Target: CheW-like domain-containing protein from Moorena producens (the sequence may be one domain of it): MATSVKVSVDAELPPQEKFLRFQVGSGNGALLQVNCIQAILNVSVPEILPIPHTADSVIGIYNWRGEMLWLLDLNSLLGFPGLWQPKDMPRTKIMVIVLQVNSKLLGLVVSQVEEIEQHHWENLQPPDRLLPLRFGHFVKAYIPEASSIILDAQRIVQAALDIKYEV

Starting binder, a 75-residue minibinder: MKKFDFESEDDFEELREAVIEFIRLAYSEEYGMSEEEVDAVIESQEPNLENWVEMFKKHPPFFEFMAEILEERKR

Co-folded model of the target and the binder:
């Protein structure tokens, strides 16, 4: 009796997973797993406390339900021109994706969110090896049928935790 | 690293000043705003400063972190 272990949990779990679609850079399709997303917020610029940072991607903090939520400019983190333009946005609301990974919360500032999509993990392709190192570090996979990358929420949250103040 | 007594009036003013200093540092160094532009931003944020201090009373390690950042910058 040395037959392979049956995978009843796999048979009861759908092979698909839900992803939130949004845009990064100048129209690059991006996906995040919904199971890492706690909320999508519309935050007014005056509600943000800017904090001096060790990286150009850190915007500041927002008070979300009594929790201190760090806000990260996702475009800037990935190496694109940032979305946070406080001189031009004093009355603007910005879209924030609230991630939670390992009990750590992080707000990602994005231009807009689109829809929730379902994709099979077996359809994933490795990311393009020619991606810039900064961008590619955060890319988990590529889905050709959606022409979209899947971002690695764990690496994004870890990068926010590792940010050092530059002098 | 300094420990803050959040029920002290002196610590409230210290926290408030730290918030203002962070705003000034961020806008002048990162965004290249003039002193006049930064002063205008600080004035617009002033209604929120007490709300920030009240939130930080719930998160004391954050002000210790802010103080560390400001001390490192002065070096």
């Amino acid at each position: 009796m040395a037959t392979s272990v049956k995978v009843s949990v796999d048979a009861e779990l759908p092979p698909q997973e839900k992803f939130l679609r949004f845009q990064v850079g100048s129209g690059n399709g991006a996906l995040l797993q919904v199971n890492c997303i706690q909320a999508i917020l519309n935050v007014s610029v005056p509600e943000i406390l800017p904090i001096p940072h060790t990286a150009d991607s850190v915007i500041g903090i927002y008070n979300w339900r009594g929790e201190m939520l760090w806000l990260l400019d996702l475009n800037s983190l990935l190496g694109f021109p940032g979305l946070w333009q406080p001189k031009d946005m004093p009355r603007t609301k910005i879209m924030v994706i609230v991630l939670q990974v390992n009990s750590k919360l992080l707000g990602l500032v994005v231009s807009q969110v689109e829809e929730i999509e379902q994709h099979h993990w077996e359809n994933l392709q490795p990311p393009d090896r020619l991606l810039p190192l900064r961008f590619g570090h955060f890319v988990k996979a590529y889905i050709p049928e959606a022409s979209s990358i899947i971002l690695d929420a764990q690496r994004i949250v870890q990068a926010a935790l590792d940010i050092k103040y530059e002098v | 690293m300094k420990k803050f007594d959040f029920e002290s009036e002196d610590d409230f003013e210290e926290l408030r000043e730290a918030v203002i200093e962070f705003i000034r540092l961020a806008y002048s160094e990162e965004y290249g705003m003039s002193e006049e532009e930064v002063d205008a931003v600080i004035e617009s944020q002033e209604p929120n400063l007490e709300n920030w201090v009240e939130m930080f009373k719930k998160h004391p390690p954050f002000f210790e972190f802010m103080a560390e950042i400001l001390e490192e910058r002065k070096r």

The structures and the binding effects described here were all computed by models, not measured.

## Trial 1: E30Q + F56W + F62K

The mutations E30Q + F56W + F62K were made on the starting design, which served as the first parent. Together they were predicted to impair binding, so the parent was kept. In the parent, Phe62 on helix 3 lay against target Ile61, Met68 and Trp70, while Phe56 on helix 2 covered target Leu49 and Ile61. Glu30 on helix 1 made only a slight contact with target His53. The triple mutant gave no dependable binding pose, so its new contacts cannot be read. A likely contributor is Lys62, which would bring a positive charge to a largely hydrophobic patch, but the three mutations were not separated.

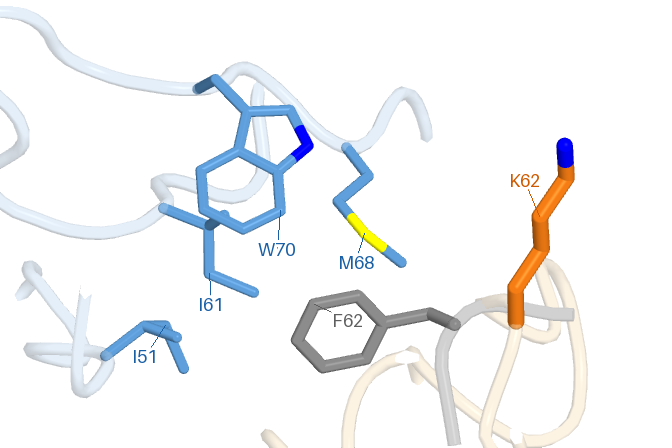
F62K, with the old side chain in gray, the new one in orange and target residues Ile51, Ile61, Met68 and Trp70 in blue, the variant being laid onto the parent's pose. In every panel, a dashed line is a polar contact in that particular model; the text counts only contacts that most of the models share.

## Trial 2: F56M + F62L

Here F56M + F62L were made on the starting design. Predicted affinity was essentially unchanged, and the parent stayed in place. Met56, on helix 2, kept only a light touch on target Leu49 and lost the parent's contact with Ile61. Leu62, on helix 3, still packed against target Trp70 but no longer reached Ile61 or Met68. Both replacements were hydrophobic, which may be why the pair was tolerated despite the thinner contacts.

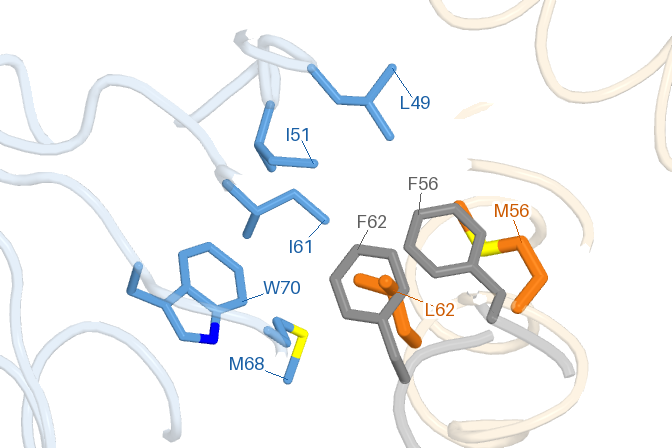
F56M and F62L beside target residues Leu49, Ile51, Ile61, Met68 and Trp70.

## Trial 3: Y27L + E43A + M55I

The mutations Y27L + E43A + M55I were also made on the starting design. The predicted effect was neutral, and none of them was carried forward. On helix 1, Tyr27 had rested on target Pro50 and Pro86; Leu27 kept Pro50 only. On helix 2, Ile55 held the old Met55 contacts with target Asn63 and Met68 and added Gly66. Position 43 faced no target residue before or after. Elsewhere, binder Ile69 gained a contact with target His53. The gains and losses were small on both sides, in keeping with a flat result.

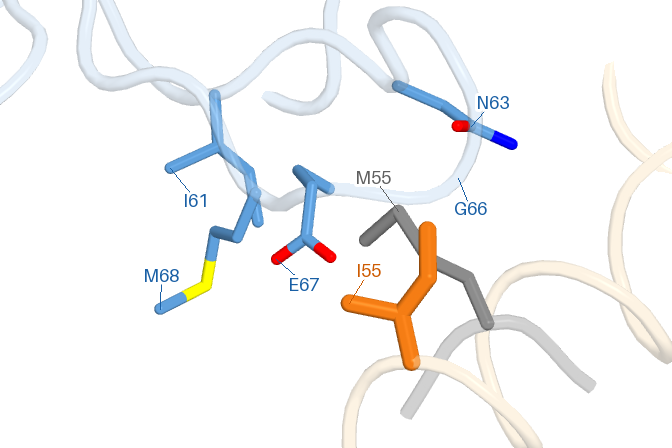
M55I beside target residues Ile61, Asn63, Gly66, Glu67 and Met68.

## Trial 4: V19M + Y27I + E72Y

Next, V19M + Y27I + E72Y were made on the starting design. This set was expected to reduce affinity, and the parent was retained. Val19, on helix 1, had only grazed target Leu49, and Glu72, on helix 3, had no lasting target contact. Tyr27 was the main contact at stake, through target Pro50 and Pro86. The model did not settle on a trustworthy pose for the mutant, so the contacts do not explain the loss or show which mutation caused it.

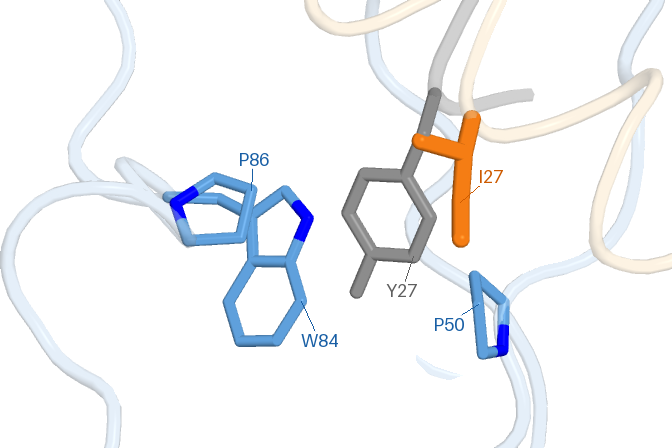
Y27I, laid onto the parent's pose, beside target residues Pro50, Trp84 and Pro86.

## Trial 5: A26S + E30N + F56Q

The starting design was then given A26S + E30N + F56Q. The predicted effect was negative, and the parent was unchanged. Ala26, on helix 1, had packed against target Pro50, and Phe56, on helix 2, against target Leu49 and Ile61. Glu30 had only brushed target His53. Again no reliable pose emerged for the mutant. Gln56 may have contributed, since it puts a polar side chain where Phe56 had met two hydrophobic residues, but the other two mutations could also have mattered.

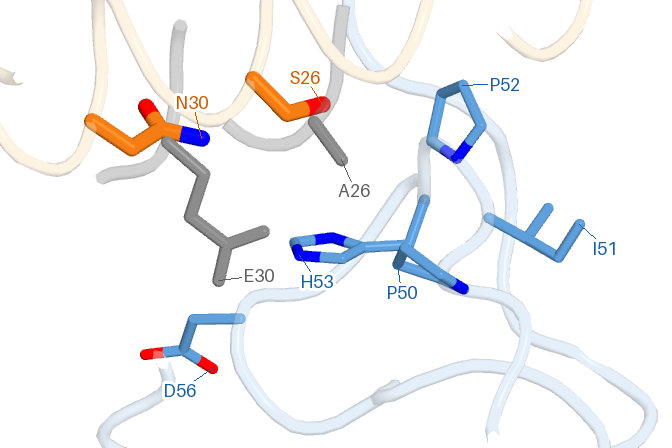
A26S and E30N, laid onto the parent's pose, beside target residues Pro50, Ile51, Pro52, His53 and Asp56.

## Trial 6: E30D + E37D + F62H

In this trial E30D + E37D + F62H were made on the starting design. Predicted binding was about level with the parent, which was kept. Asp30, on helix 1, packed against target Pro52 and hydrogen-bonded to the backbone of His53, more than Glu30 had managed. His62, on helix 3, kept target Met68 but gave up Ile61 and Trp70. Asp37, on helix 2, touched target Lys87 as lightly as Glu37 had, and binder Met33 gained a contact with target Pro86. The new contacts around position 30 may have offset those lost at position 62.

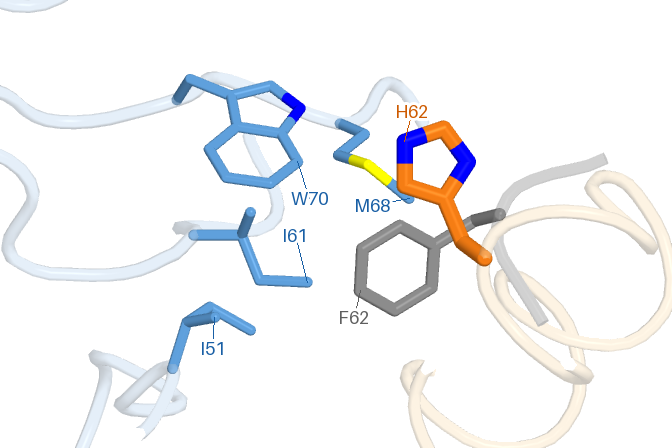
F62H beside target residues Ile51, Ile61, Met68 and Trp70.

## Trial 7: M33Y + S44V

The mutations M33Y + S44V were made on the starting design. They were predicted to improve binding by a large margin, and both were carried forward in a new parent. Met33, in the loop after helix 1, had packed only on target Lys87. Tyr33 kept that contact, added Pro86 and hydrogen-bonded to the backbone of Pro86. On helix 2, Ser44 had no lasting target contact, whereas Val44 packed against target Pro46 and Glu47. Binder Tyr27 also gained a hydrogen bond to the backbone of target Val45, and Asn48 began to pack on and hydrogen-bond with target Asn63. Tyr33 plausibly helped by combining an aromatic ring with a polar hydroxyl, though the share due to each mutation is unknown.

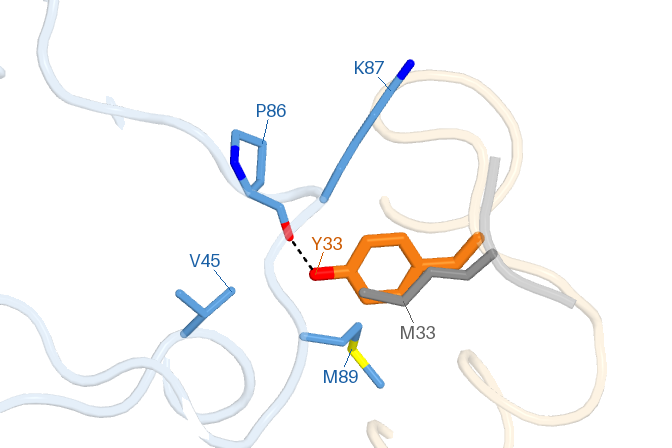
M33Y, with the old binder laid onto the new pose, beside target residues Val45, Pro86, Lys87 and Met89.

## Trial 8: N51D + M55I + P61K

On the parent carrying Tyr33 and Val44, the mutations were N51D + M55I + P61K. Affinity was expected to be enhanced, and all three were carried forward. On helix 2, Asn51 had barely met target Asn63; Asp51 packed against it and formed a hydrogen bond. Ile55 kept the parent's contacts with target Asn63, Glu67 and Met68 and added Gly66. Position 61, at helix 3, had no lasting target contact with either residue. Binder Gln45 gained a hydrogen bond to the backbone of target Glu47, and Arg73 a contact with His53, while Ile23 lost Leu49 and Asn48 lost Asn63. The firmer contacts at 51 and 55 may account for the gain. M55I had also appeared in trial 3, in a set with no predicted benefit, so it cannot be credited alone.

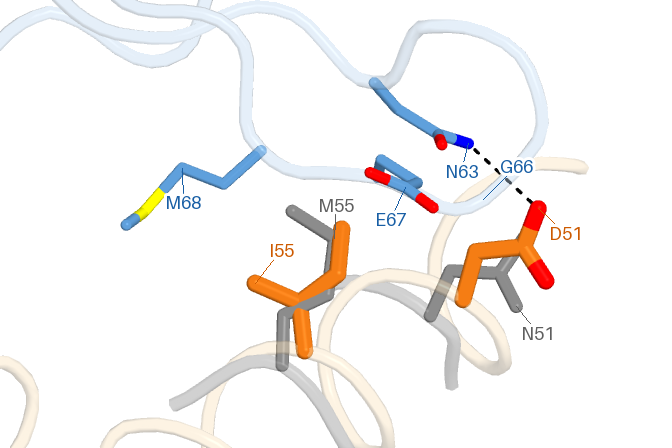
N51D and M55I beside target residues Asn63, Gly66, Glu67 and Met68.

## Trial 9: Y27H + E29L + F65Y

The new parent received Y27H + E29L + F65Y. The predicted effect was positive, and all three mutations entered the next parent. On helix 1, Tyr27 had hydrogen-bonded to the backbones of target Val45 and Ile48 and packed on Pro50. His27 kept the Ile48 bond and Pro50, lost Val45 and added Leu49. Position 29 had no lasting target contact before or after. On helix 3, Phe65 had met target Tyr165, while Tyr65 met Val167. Binder Tyr31 exchanged its hydrogen bond with target Trp84 for one to the backbone of Ile59, Glu30 gained Pro50, and Ile23 regained Leu49. Phe22 lost Pro52 and Tyr33 lost Pro90. With contacts moving both ways, the reason for the gain is not clear.

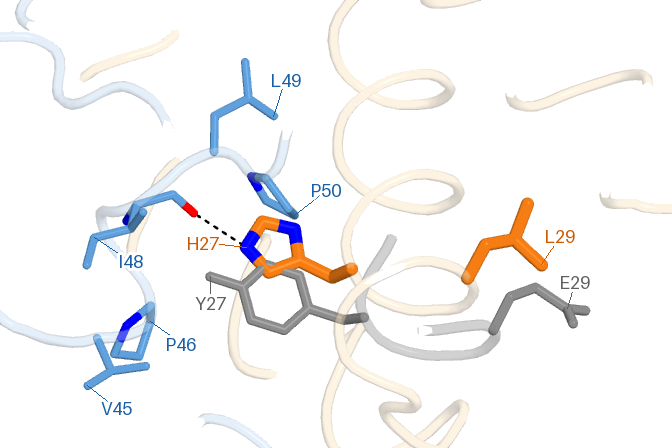
Y27H and E29L beside target residues Val45, Pro46, Ile48, Leu49 and Pro50.

## Trial 10: A18K + F63L + R73A

The mutations A18K + F63L + R73A were made on the parent from trial 9. They were predicted to impair binding, and the parent stayed. Phe63, on helix 3, had packed on target Ile61 and Met68; Leu63 had no lasting target contact. Arg73, also on helix 3, had only skimmed target Pro52 and His53, and Ala73 lost even that. Position 18 faced no target residue either way. Binder Phe62 moved from target Trp70 to Ile61, and Tyr31 lost its bond to the backbone of Ile59. The smaller side chain at 63 probably left part of the hydrophobic surface uncovered, although the set was tested only as a whole.

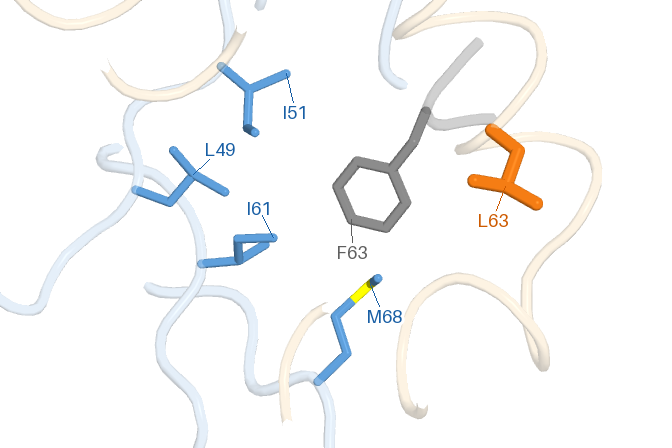
F63L beside target residues Leu49, Ile51, Ile61 and Met68.

## Trial 11: A40E + W52Y + F62M

This trial placed A40E + W52Y + F62M on the same parent. The set was expected to reduce affinity and was not adopted. Trp52, on helix 2, had covered target Leu49, Ile61, Tyr62 and Asn63; Tyr52 kept only Leu49 and Asn63. Met62, on helix 3, held target Trp70 and exchanged Ile51 for Met68. On helix 2, Glu40 formed a salt bridge with target Arg91 where Ala40 had no contact, yet the set still scored below the parent in prediction. The smaller Tyr ring may have given up too much of the hydrophobic contact made by Trp52.

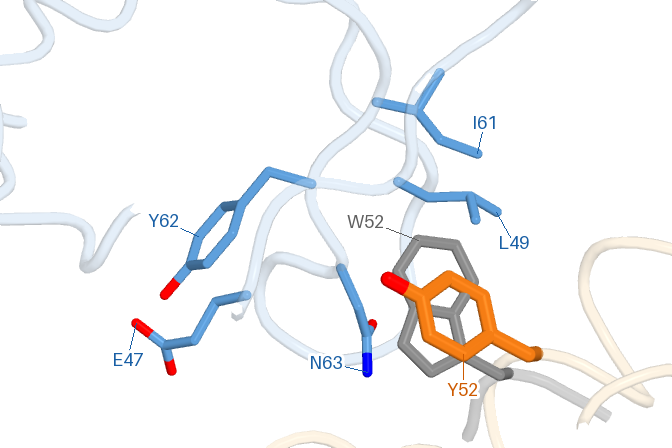
W52Y beside target residues Glu47, Leu49, Ile61, Tyr62 and Asn63.

## Trial 12: D51N + I55F + F56E

The parent was next given D51N + I55F + F56E. Binding was predicted to be much weaker, and the parent was kept. All three positions lie on helix 2. Phe55 retained only target Met68, losing Asn63, Gly66 and Glu67. Glu56 lost the contact with target Leu49, and Asn51 moved from Gly66 to Asn63. Binder Phe63 also let go of target Ile61 and Met68, and Tyr31 lost the backbone of Ile59. A charged Glu in place of Phe56 is a poor match for hydrophobic Leu49 and may have contributed, but Phe55 also lost contacts.

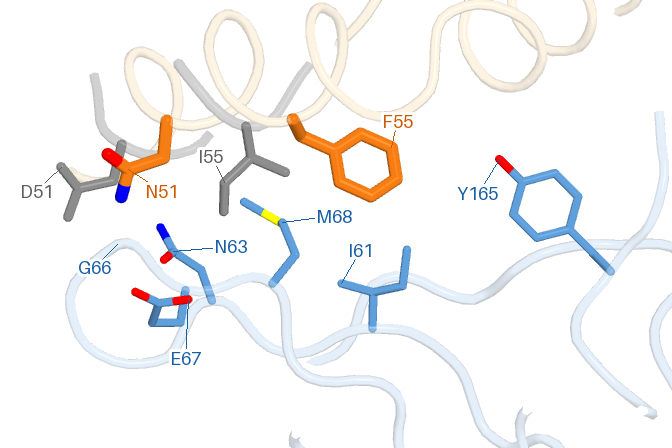
D51N and I55F beside target residues Ile61, Asn63, Gly66, Glu67, Met68 and Tyr165.

## Trial 13: W52Y + Y65R + R73A

The same parent then received W52Y + Y65R + R73A. The predicted effect was strongly negative, and nothing was carried forward. Trp52 on helix 2 had supplied the broad contact with target Leu49, Ile61, Tyr62 and Asn63. On helix 3, Tyr65 had packed on target Val167, and Arg73 had lightly touched Pro52 and His53. The mutant had no pose firm enough to interpret. Arg65 would set a charge against hydrophobic Val167, one possible factor among three.

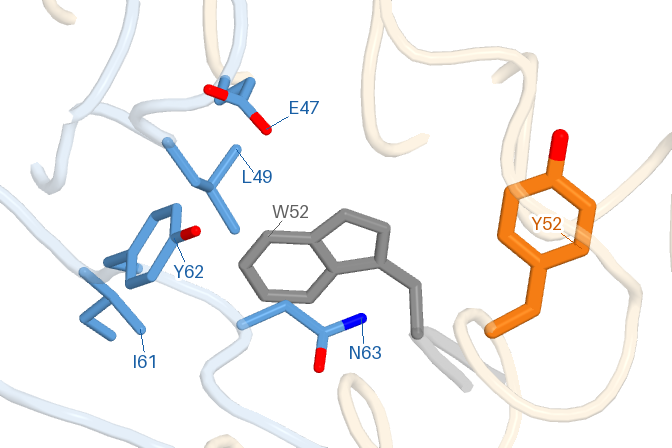
W52Y, laid onto the parent's pose, beside target residues Glu47, Leu49, Ile61, Tyr62 and Asn63.

## Trial 14: E30H + Y31E + V44I

Here E30H + Y31E + V44I were made on the parent. A large loss of affinity was predicted, and the parent remained. Tyr31, on helix 1, had packed on target Pro50, Trp84 and Pro86 and hydrogen-bonded to the backbone of Ile59. Glu31 kept Pro50 alone. His30 exchanged target Pro50 for Ile51 while holding Pro52, and Ile44, on helix 2, still packed on Pro46. On helix 3, binder Met66 lost target Pro52 and Val167, and Leu70 lost Pro52. Replacing an aromatic ring with a charged chain at 31 is a likely contributor, since most of the direct losses were there.

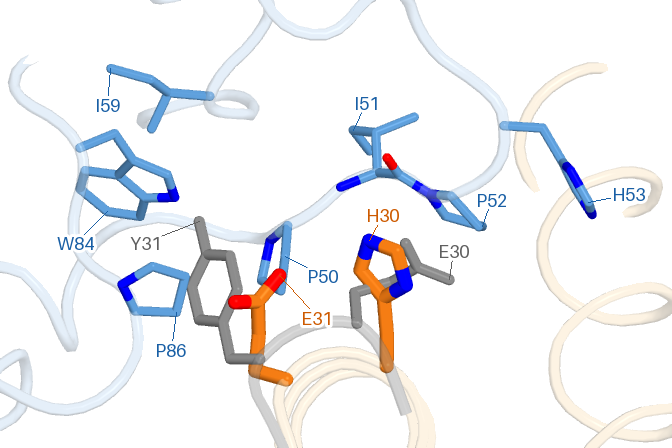
E30H and Y31E beside target residues Pro50, Ile51, Pro52, His53, Ile59, Trp84 and Pro86.

## Trial 15: D51Q + W52H + F63V

The parent was given D51Q + W52H + F63V. Together they were predicted to impair binding severely, so the parent was kept. On helix 2, His52 packed on and hydrogen-bonded with target Asn63 but lost Leu49, Ile61 and Tyr62. Gln51 gave up target Gly66 for a hydrogen bond with Asn63. On helix 3, Val63 had no lasting contact where Phe63 had held Ile61 and Met68. Binder Gln45 also lost its bond to the backbone of target Glu47. Two large aromatic side chains were replaced by smaller ones, and the lost hydrophobic contact probably outweighed the new polar contacts.

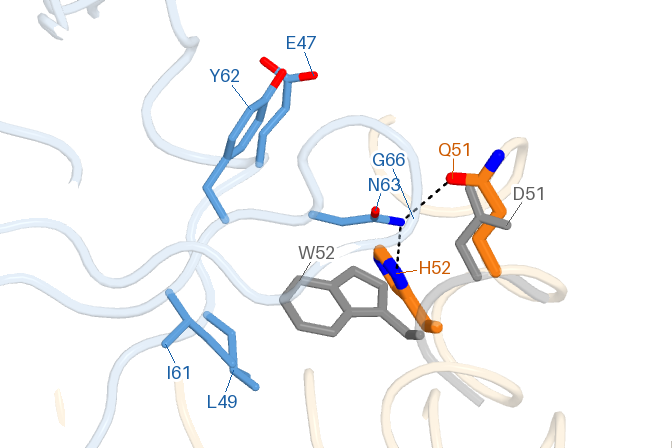
D51Q and W52H beside target residues Glu47, Leu49, Ile61, Tyr62, Asn63 and Gly66.

## Trial 16: A26S + Y31R

The mutations A26S + Y31R were made on the parent, both on helix 1. They were expected to reduce affinity, and neither was kept. Ser26 packed on target Pro50 just as Ala26 had. Arg31 stayed on target Pro50 and Trp84 but lost Pro86 and the hydrogen bond to the backbone of Ile59. Binder Tyr33 lost its bond to the backbone of Pro86 and Met66 its contact with Val167, while Asp51 gained Asn63. The direct losses lay at 31, where Arg lacks the aromatic ring of Tyr.

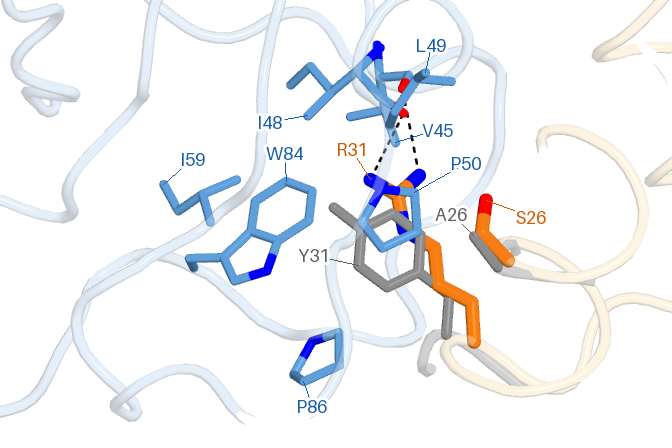
A26S and Y31R beside target residues Val45, Ile48, Leu49, Pro50, Ile59, Trp84 and Pro86.

## Trial 17: Y31R + E68K + R73A

This trial combined Y31R + E68K + R73A on the same parent. The predicted effect was negative and large, and the parent was retained. This time Arg31 packed on target Pro50, Trp84 and Pro86, but the hydrogen bond to the backbone of Ile59 was again missing. On helix 3, Lys68 only grazed target Val167, and Ala73 lost the faint contacts of Arg73. Binder Tyr33 again lost the backbone of Pro86, and Asp51 and Ile55 both left Gly66. Phe62 gained target Ile61 and Met68, which did not rescue the prediction. The lost hydrogen bonds may matter here, but the contacts do not fully explain so large a drop.

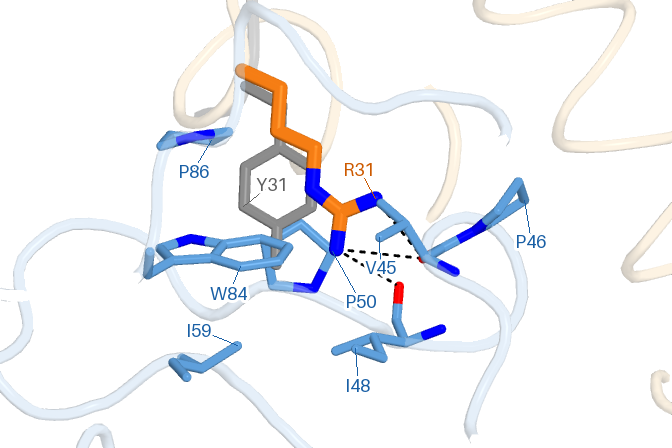
Y31R beside target residues Val45, Pro46, Ile48, Pro50, Ile59, Trp84 and Pro86.

## The final design

The best design overall was the one from trial 9, predicted to bind far better than the start. It carries M33Y + S44V + N51D + M55I + P61K + Y27H + E29L + F65Y: MKKFDFESEDDFEELREAVIEFIRLAHSLEYGYSEEEVDAVIEVQEPNLEDWVEIFKKHPKFFEYMAEILEERKR

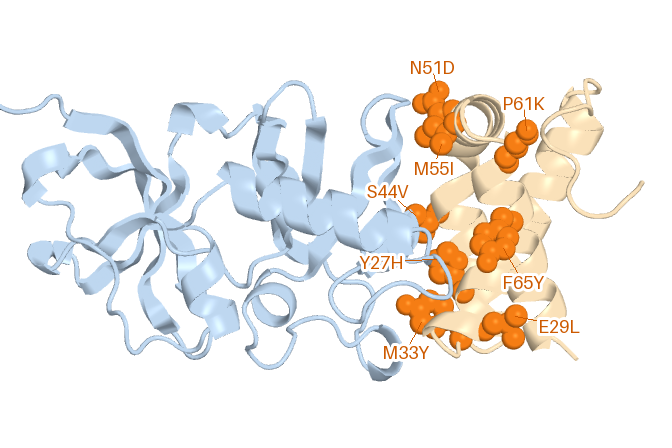
The whole final complex, with the target in pale blue, the binder in pale orange and the side chains that differ from the start as orange spheres.

## What this target wants from a binder

The predictions favor a binder that covers the target's hydrophobic surface with large, mostly aromatic side chains and adds hydrogen bonds at its edges. On helix 2, Trp52 spans target Leu49, Ile61, Tyr62 and Asn63, and every set that replaced it with Tyr or His was predicted to be worse. On helix 3, Phe63 covers Ile61 and Met68, and sets with Leu or Val there also fell. Positions 56 and 62 seem more forgiving: Met56 with Leu62 was neutral, as was a set with His62. Charged or polar replacements at 56 appeared only in losing sets, as did Lys62.

Around target Pro50, Trp84 and Pro86, the predictions favor Tyr at 31 and 33. Glu or Arg at 31 always came with a loss and with the missing bond to the backbone of Ile59. His27 suits the stretch from Ile48 to Pro50, and a small hydrophobic Val44 suits Pro46. Ile55 fits near Asn63, Gly66 and Met68 better than the bulkier Phe appeared to, and Asp51 sits well beside it.

The main things to avoid are charges facing hydrophobic target residues and smaller side chains at 52 or 63. Most mutations were tested in combination, so these are preferences for whole sets more than proven effects of single residues.